Student: What is the target, and where does the binder sit?

Tutor: It is an MBL fold metallo-hydrolase from Actinomycetota. The site is mostly loops, running from an arginine-rich stretch near the N-terminus, past Ile23 and Pro100, to Arg146 and Trp237.

Student: Here is the target sequence: MARRDRRHPENVAGDWFVDDRCIGCGGSVSLAPTLFGPASDGEHFVMTRQPATEGEILQAQLAAEVCPSRSIGTESGVTWRRHHPLEITPGTWRTGSNSPGTAGGNAFLVQRAEGNLLVDAPRFTPSLCAWMESLGGITTILLTHRDDVGDAERYADAFGSQVVIHAADAEAAPFAGRILRGVETCEVAVGVLAIPTPGHTEGHVMYLNDDGTLFTGDSLGWDPYRHDLGAEPSVCWYSWPAQVGSLQRLDGFNFARVVPTHGTMSPTLEPGDMRRRLQALVARLQRDLADE

And here is the starting minibinder, 81 residues long: DDDDDEEYDRLMQHILRMMIREMARNVKNPADRERVEELLERLADGGDLTPEEEEFLDALFGPPFRLFLRYARIYQRFRAR

The two are predicted to dock like this:
């Protein structure tokens, strides 16, 4: 629960606030960029505007629901009917119940006639598990990398799911039954490609669903300041040059939206426009590498 | 209140320990890796670094270290209260 006695002093006046337990992960700005912004301390996010419209109140509520430190709240103590699990595109749900063990990473359920997918994993809760069961359970759990495994094992046990991870990251998921190797693209379910994208971690993998959704883990997202694709070197643990090379190889694929585990998903774009934006991003990142 | 503080403590410890593992994993020189682990663990436990120690980590990692330091500072202030 957000702590009134810890309200950050830089919140604008009004009912909504961020407390000083904010970890600066950017989840608030990602969901509600017109309501949240960085504090002058360079460490916290704060309310920069109070929500006024029903749409803005919804955005604030969504940000509060996904905050990994539970740092977003109201002085009035308002409650609302929980919005997550939230359908973000037809048949694709952001689960909510973001895990501390993934630093608040999002997880996604993809409904499919061939069997539902879970991309990364939320905190295990009985209510979320029951919701997944009501949709037919989880046939396959797709892990993007070692740091976002979370409670995947518990969901796999509950549903008998096959768990996919790359060999280079597999020590984080010893329960995984399907181990990807190398950088070769392969099909992991009907119409679902696994695209190894080393960089953020050595075993990082993106997953492309045949509806044009690319689940990008922590290697590619939407930059709200540029209104364009972005990637961040400060969270690249394994190799930034490898990550840029992996992004360059995405040019061989058609996708209409980018859905990261941390950060904002892209708008739905024409695949040609997405490709031009990706090419522009890669060119910029390659120039940045050359200037190091 | 106390339960919320314990949950926050677990969150921050998990994040800091995960970052230590990820940063150290890719340090090839064994003496540097041991030194990196020692210094980052000290920060995660609420300790301080000398300017020379900070320069060592910043030269080795750059932006990833600056991010780690930000999380460590947030956690240190939380525990100081």
């Amino acid at each position: 629960m957000a702590r009134r006695d810890r309200r950050h002093p830089e919140n604008v006046a009004g009912d909504w606030f961020v407390d000083d337990r904010c970890i600066g992960c950017g989840g608030s700005v990602s969901l509600a960029p017109t309501l949240f912004g960085p504090a002058s301390d360079g460490e916290h996010f704060v309310m920069t505007r109070q929500p006024a419209t029903e749409g803005e109140i919804l955005q604030a509520q969504l940000a509060a629901e996904v905050c990994p430190s539970r740092s977003i709240g109201t002085e009035s103590g308002v409650t609302w009917r929980r919005h997550h699990p939230l359908e973000i595109t037809p048949g694709t749900w952001r689960t909510g119940s973001n895990s501390p063990g993934t630093a608040g990473g999002n997880a996604f359920l993809v409904q499919r006639a061939e069997g539902n997918l879970l991309v990364d994993a939320p905190r295990f809760t009985p209510s979320l598990c029951a919701w997944m069961e009501s949709l037919g359970g989880i046939t396959t759990i797709l892990l993007t990398h070692r740091d976002d495994v979370g409670d995947a094992e518990r969901y796999a046990d509950a549903f008998g799911s096959q768990v996919v991870i790359h060999a280079a990251d597999a020590e984080a998921a010893p329960f995984a039954g399907r181990i990807l190797r190398g950088v070769e693209t392969c099909e992991v379910a009907v119409g679902v490609l696994a695209i190894p994208t080393p960089g953020h971690t050595e075993g990082h993998v993106m997953y492309l669903n045949d509806d044009g959704t690319l689940f990008t883990g922590d290697s590619l997202g939407w930059d709200p300041y540029r209104h364009d694709l972005g990637a961040e070197p400060s969270v690249c643990w394994y190799s930034w040059p490898a990550q840029v090379g992996s992004l360059q190889r995405l040019d061989g694929f058609n996708f209409a939206r980018v859905v990261p585990t941390h950060g904002t998903m892209s708008p739905t774009l024409e695949p040609g426009d997405m490709r031009r934006r990706l090419q522009a991003l890669v060119a910029r990142l390659q120039r940045d590498l050359a200037d190091e | 209140d106390d339960d919320d503080d314990e949950e926050y403590d677990r969150l921050m410890q998990h994040i800091l320990r995960m970052m230590i593992r990820e940063m150290a994993r890719n340090v090839k020189n064994p003496a540097d890796r041991e030194r990196v682990e020692e210094l980052l663990e000290r920060l995660a436990d609420g300790g301080d670094l000398t300017p020379e120690e900070e320069e060592f980590l910043d030269a080795l990692f750059g932006p990833p270290f600056r991010l780690f330091l930000r999380y460590a500072r947030i956690y240190q202030r939380f525990r100081a209260r």

How are its mutants judged?

Tutor: Each is compared with the running best, initially the starting design, which meets the target mainly through helices 1 and 4. All structures and effects on binding are computed predictions, not measurements.

Student: What do the binder substitutions Leu11Phe, Pro64Leu and Phe78Tyr do?

Tutor: They are expected to reduce affinity. In helix 1, Phe11 touches the same target residues as leucine: Ile23, Pro68, Ser69 and Pro100. In helix 4, Leu64 trades target Ser234 for Val235, and Tyr78 adds a backbone hydrogen bond to target Arg6. Binder Tyr8 loses target Ile23, perhaps displaced by the bulkier Phe11.

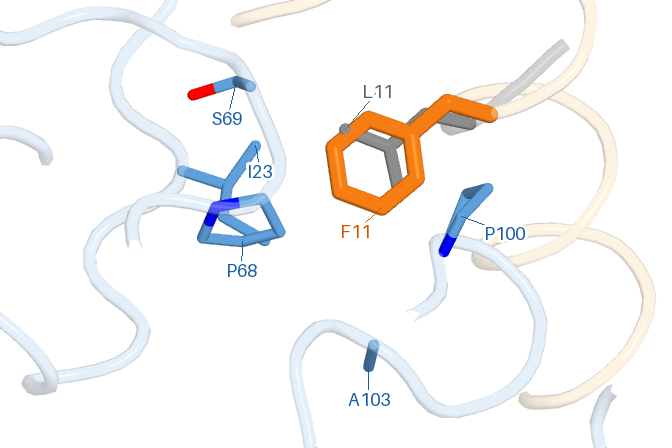
Leu11Phe beside target Ile23, Pro68, Ser69 and Pro100, with the old side chain gray, the new one orange and target residues blue. Only one of the repeated predictions is pictured each time, with dashes for its possible hydrogen bonds; the text goes by what most predictions agree on, which may be fewer bonds.

Student: And Ile15Leu, Met19Ala, Phe78Asp and Arg81Phe?

Tutor: This mutant is expected to reduce affinity greatly. Leu15 still meets target Ala103, but Ala19 loses methionine's contact with target Trp237. Asp78 gains a salt bridge to target Arg6, while Phe81, in the tail, gives up one to target Asp20. Either loss could matter.

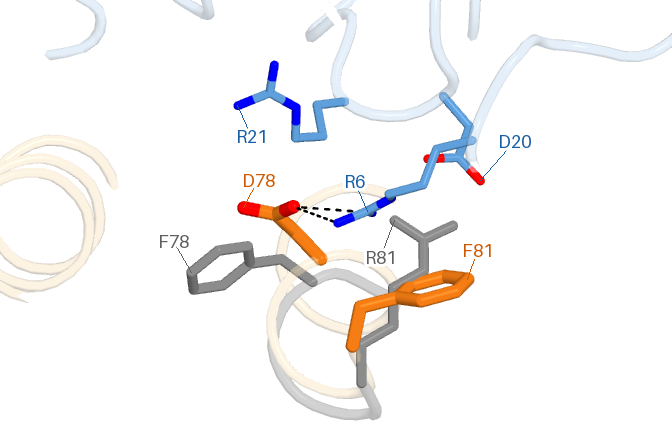
Arg81Phe and Phe78Asp near target Arg6, Asp20 and Arg21, with the old binder laid onto the new pose.

Student: What about Tyr8His, Leu11Met, Ile74Val and Arg77Leu?

Tutor: Affinity is expected to stay about the same, so the start remains the running best. Met11 and Val74 keep their predecessors' contacts. His8 loses tyrosine's backbone hydrogen bond to target Arg21, and Leu77 exchanges a salt bridge with target Glu43 for packing against His44. A new salt bridge from binder Asp5 to target Arg6 may compensate.

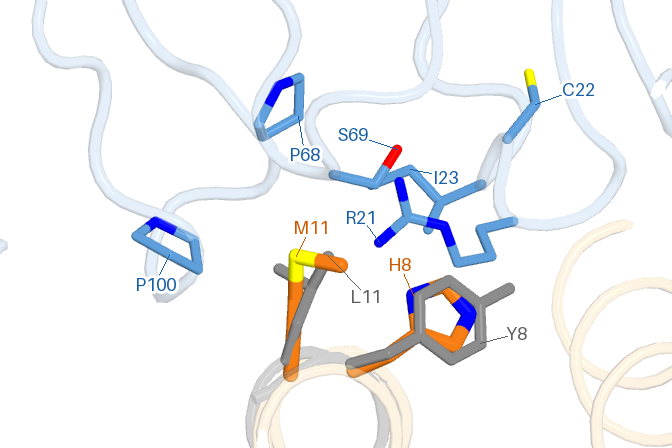
Leu11Met and Tyr8His near target Arg21, Ile23, Ser69 and Pro100.

Student: How do Leu11Phe, Glu22Leu, Arg25Ser and Arg70Ser fare?

Tutor: They are expected to reduce affinity sharply. In helix 1, Leu22 and Ser25 give up salt bridges to target Arg146 and Glu171, respectively. In helix 4, Ser70 loses the hydrogen bond to target Gly24's backbone. Stripping these polar anchors together is a plausible cause.

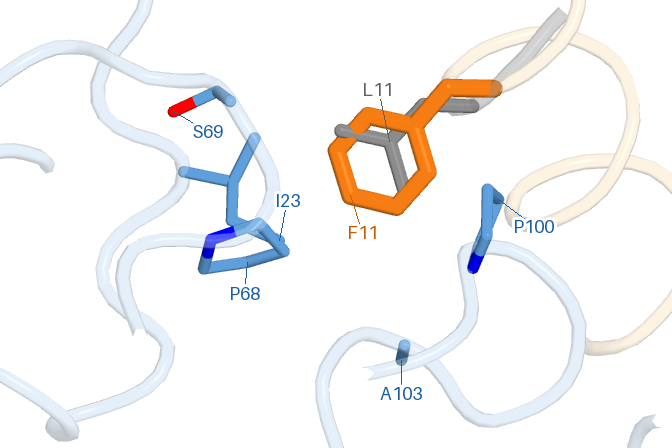
Leu11Phe among target Ile23, Pro68, Pro100 and Ala103.

Student: What comes of Asp4Leu, Met19Pro, Pro63Leu and Arg73Met?

Tutor: The combination is expected to reduce affinity severely, and the binder can no longer be placed reliably. Asp4 and Arg73 only grazed the target, whereas Met19 rested on its Trp237 and Pro63 on its Ser234. Proline lacks a backbone amide hydrogen and may disrupt helix 1, though that is an inference.

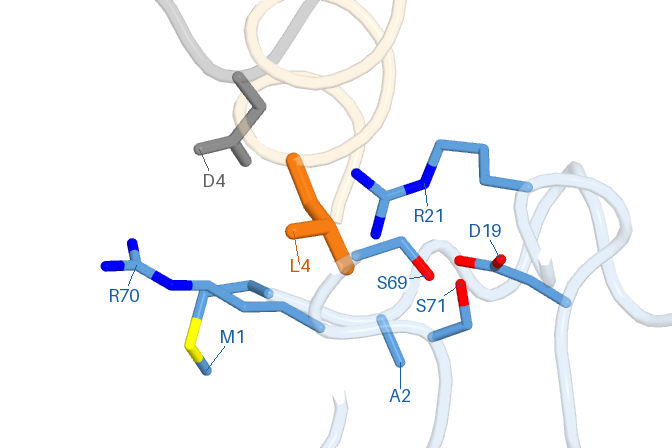
Asp4Leu near target Met1, Arg21 and Arg70, with the mutant laid onto the earlier design's pose.

Student: And Glu22Asp, Asn26Tyr and Arg70Lys?

Tutor: These are expected to enhance affinity, and the mutant becomes the running best. The shorter Asp22 keeps the salt bridge to target Arg146 and adds a hydrogen bond to Trp237. Asn26 bonded to target Trp237's backbone and touched Tyr238; Tyr26 packs against both and reaches Glu202, bonding to its backbone. Lys70 retains the bond to target Gly24. The wider coverage may help, but no single substitution can take the credit.

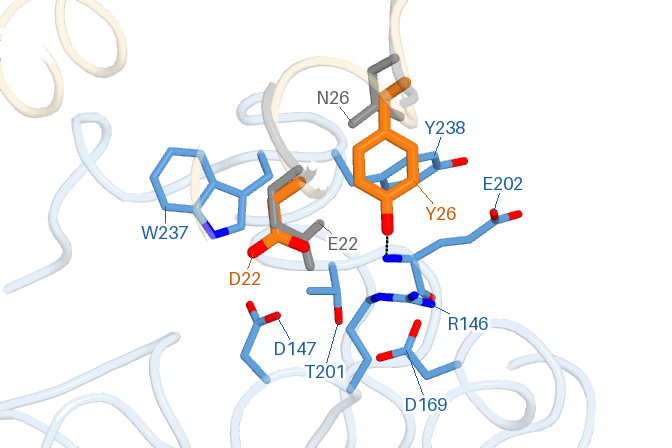
Glu22Asp and Asn26Tyr near target Arg146, Glu202, Trp237 and Tyr238.

Student: What about Asp3Glu, Arg21Asp and Met23Leu?

Tutor: Little change in affinity is expected, and they are left behind. Binder position 3 stays clear of the target, Asp21 only brushes target Arg146, and Leu23 supplies greasy contact with target Trp237 as methionine did.

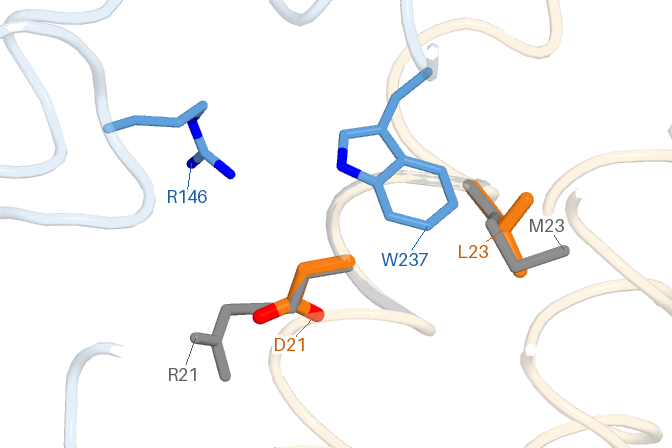
Met23Leu and Arg21Asp near target Arg146 and Trp237.

Student: How about Tyr8Thr, Pro63Arg and Ile74Met?

Tutor: Together they are expected to reduce affinity substantially. Arg63 adds contact with target Pro233, and Met74 keeps target Ile23 and Glu43. Small Thr8 loses the hydrogen bond and most packing at target Arg21. His8 was tolerated without that bond, so the packing may matter more.

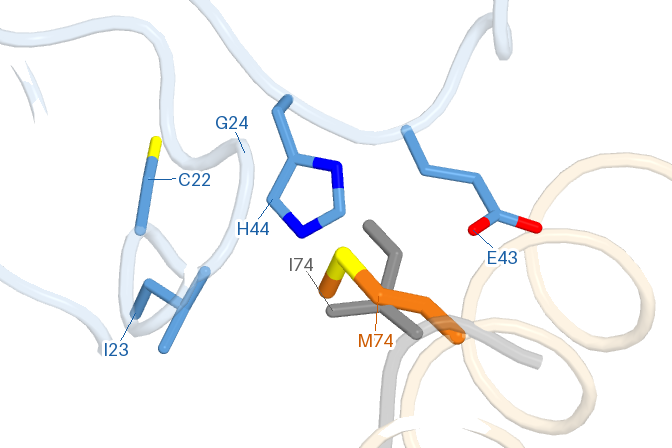
Ile74Met beside target Ile23, Glu43 and His44.

Student: And Pro63Gln, Pro64Val, Ile74Met and Arg77Ser?

Tutor: This set is expected to reduce affinity. Gln63 and Met74 keep the old contacts, but Val64 loses target Ser234, Ser77 loses the bridge to target Glu43, and binder Tyr8 loses its backbone bond. Binder Tyr71 gains one to target Ile23, apparently too little to compensate.

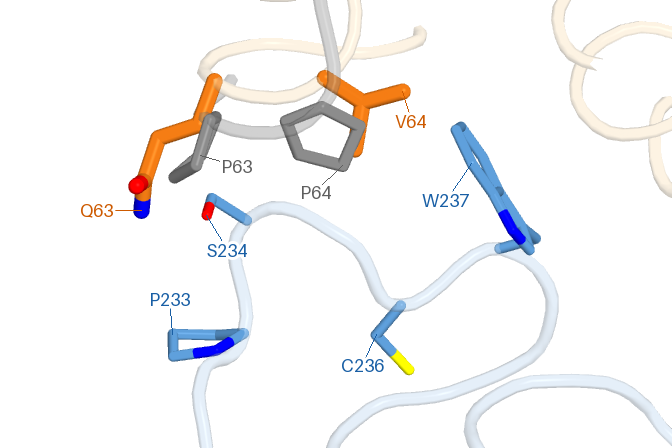
Pro64Val and Pro63Gln near target Ser234 and Trp237.

Student: What happens with Leu11Met, His14Ala, Arg21Asp and Val36Ala?

Tutor: They are expected to enhance affinity, and all join the running best. Met11 keeps leucine's contacts, while Asp21 and Ala36 have no stable target partner. Ala14 surrenders histidine's hydrogen bonds to the backbones of target Pro100 and Gly101, and binder Ile15 now touches Gly101. A smaller side chain may let helix 1 settle closer, but the contacts do not clearly explain the gain.

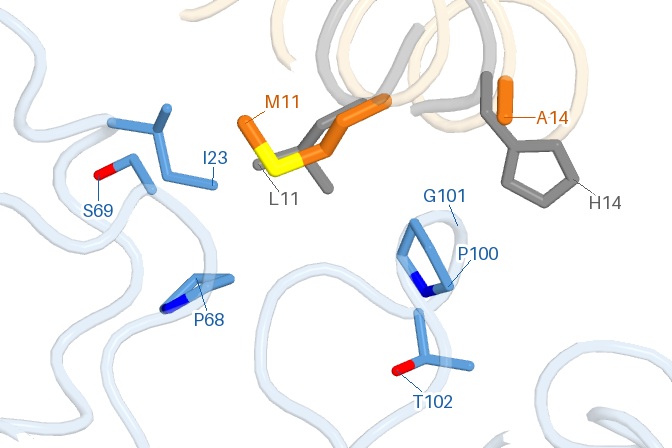
Leu11Met and His14Ala near target Pro68, Pro100 and Gly101.

Student: What about Asp1Ser, Asp4Glu and Asp5Glu?

Tutor: Affinity is expected to hold steady, so the running best stands. Ser1 loses a backbone hydrogen bond to target Arg3, Glu5 loses a salt bridge to it, and position 4 remains marginal. These terminal contacts seem to contribute little.

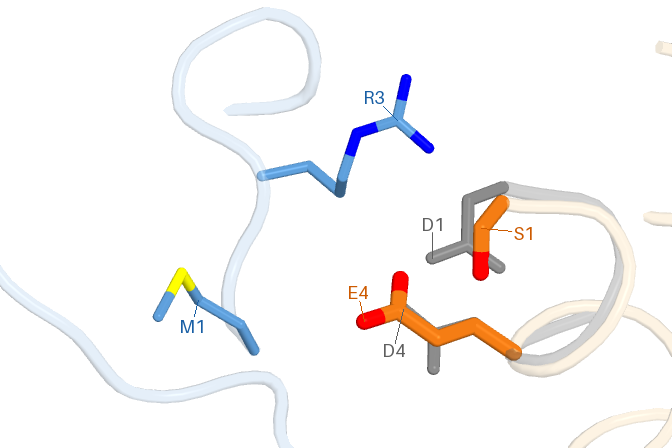
Asp4Glu and Asp1Ser near target Met1 and Arg3.

Student: And Asp1Val, Asp22Tyr and Lys70Gln?

Tutor: This trio is expected to reduce affinity markedly. Tyr22 hydrogen-bonds to target Arg146 and Asp147 but cannot form aspartate's salt bridge. Gln70 loses the bond to target Gly24, and Val1 leaves target Arg3. As with Leu22 and Ser70, positions 22 and 70 lose their charges together, so their effects cannot be separated.

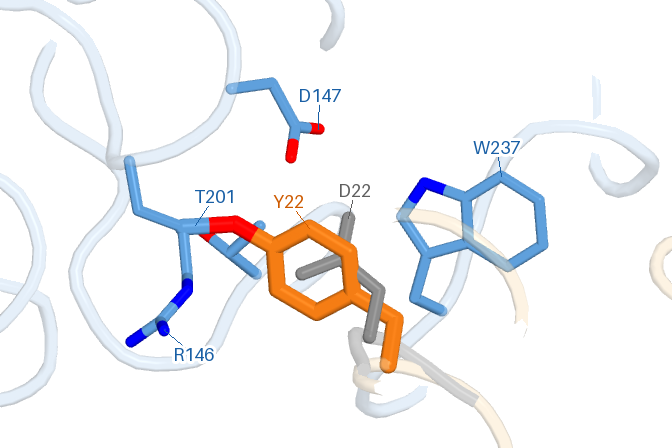
Asp22Tyr beside target Arg146, Asp147 and Trp237.

Student: How do Asp4Glu, Met23Leu and Phe65Tyr compare?

Tutor: They are expected to leave affinity essentially unchanged and are not kept. Glu4 now bonds to target Met1's backbone and forms a salt bridge with Arg3, but such exposed pairings may be worth little. Leu23 again covers target Trp237, and position 65 stays off the interface.

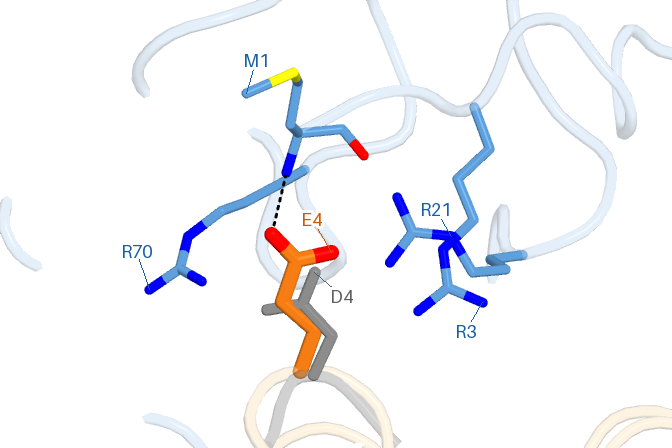
Asp4Glu near target Met1 and Arg3.

Student: What of Asp5Glu, Pro64Gln and Lys70Arg?

Tutor: No appreciable shift in affinity is expected, so the running best stays. Gln64 keeps target Ser234 and Trp237 while adding backbone hydrogen bonds to Pro233 and Cys236. Binder Arg70 bonds to target Gly24 as lysine did. Glu5 loses its bridge to target Arg3, while binder Asp4 gains one to target Arg70.

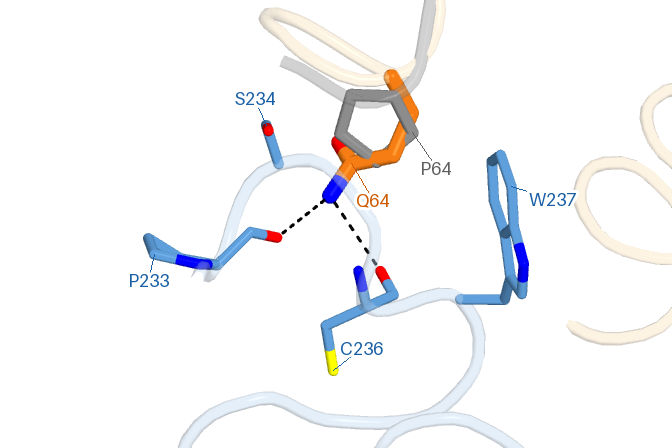
Pro64Gln beside target Pro233, Ser234, Cys236 and Trp237.

Student: And Asp1Val, Ala14Ile and Arg25Ile?

Tutor: They are expected to reduce affinity steeply, and the binder shifts on the target. Val1 leaves target Arg3, Ile25 loses the bridge to target Glu171, and Ile14 presses on target Pro100. Binder Met11 loses Pro100, and binder Pro64 loses target Ser234. Crowding at 14 or the missing charge at 25 could drive the movement.

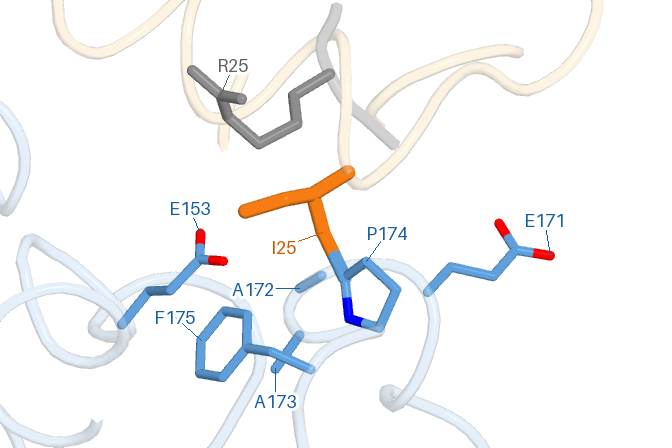
Arg25Ile near target Glu171, Ala172 and Pro174, with the old binder laid onto the new pose.

Student: Which design comes out best overall?

Tutor: The one carrying Glu22Asp, Asn26Tyr and Arg70Lys, plus Leu11Met, His14Ala, Arg21Asp and Val36Ala. Its interface is modelled with confidence, and it is expected to enhance affinity greatly over the start.

Its sequence is: DDDDDEEYDRMMQAILRMMIDDMARYVKNPADRERAEELLERLADGGDLTPEEEEFLDALFGPPFRLFLKYARIYQRFRAR

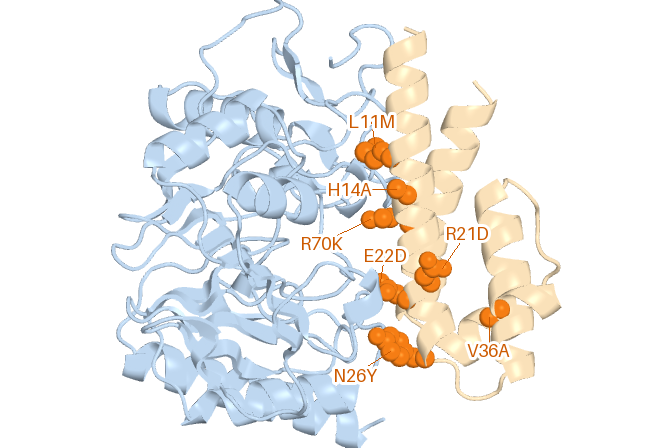
The whole final complex, with the target pale blue, the binder pale orange and side chains that differ from the start as orange spheres.

Student: So what does this target want from a binder?

Tutor: Every mutant changed several positions, so these are patterns. The predictions favor nonpolar cover for target Trp237 from binder Met19 and from methionine or leucine at 23, with Tyr26 reaching target Glu202 and Tyr238. They favor an acid at 22 for target Arg146, arginine at 25 for Glu171, and lysine or arginine at 70 for Gly24's backbone. Elsewhere in the binder, they favor a ring at 8, methionine or leucine at 11, alanine at 14, proline at 63, proline or glutamine at 64, and isoleucine or valine at 74.

They disfavor neutral residues at 22, 25 and 70, phenylalanine at 11, isoleucine at 14, and alanine or proline at 19. Reworking the binder's acidic N-terminus with other polar residues is predicted to bring little.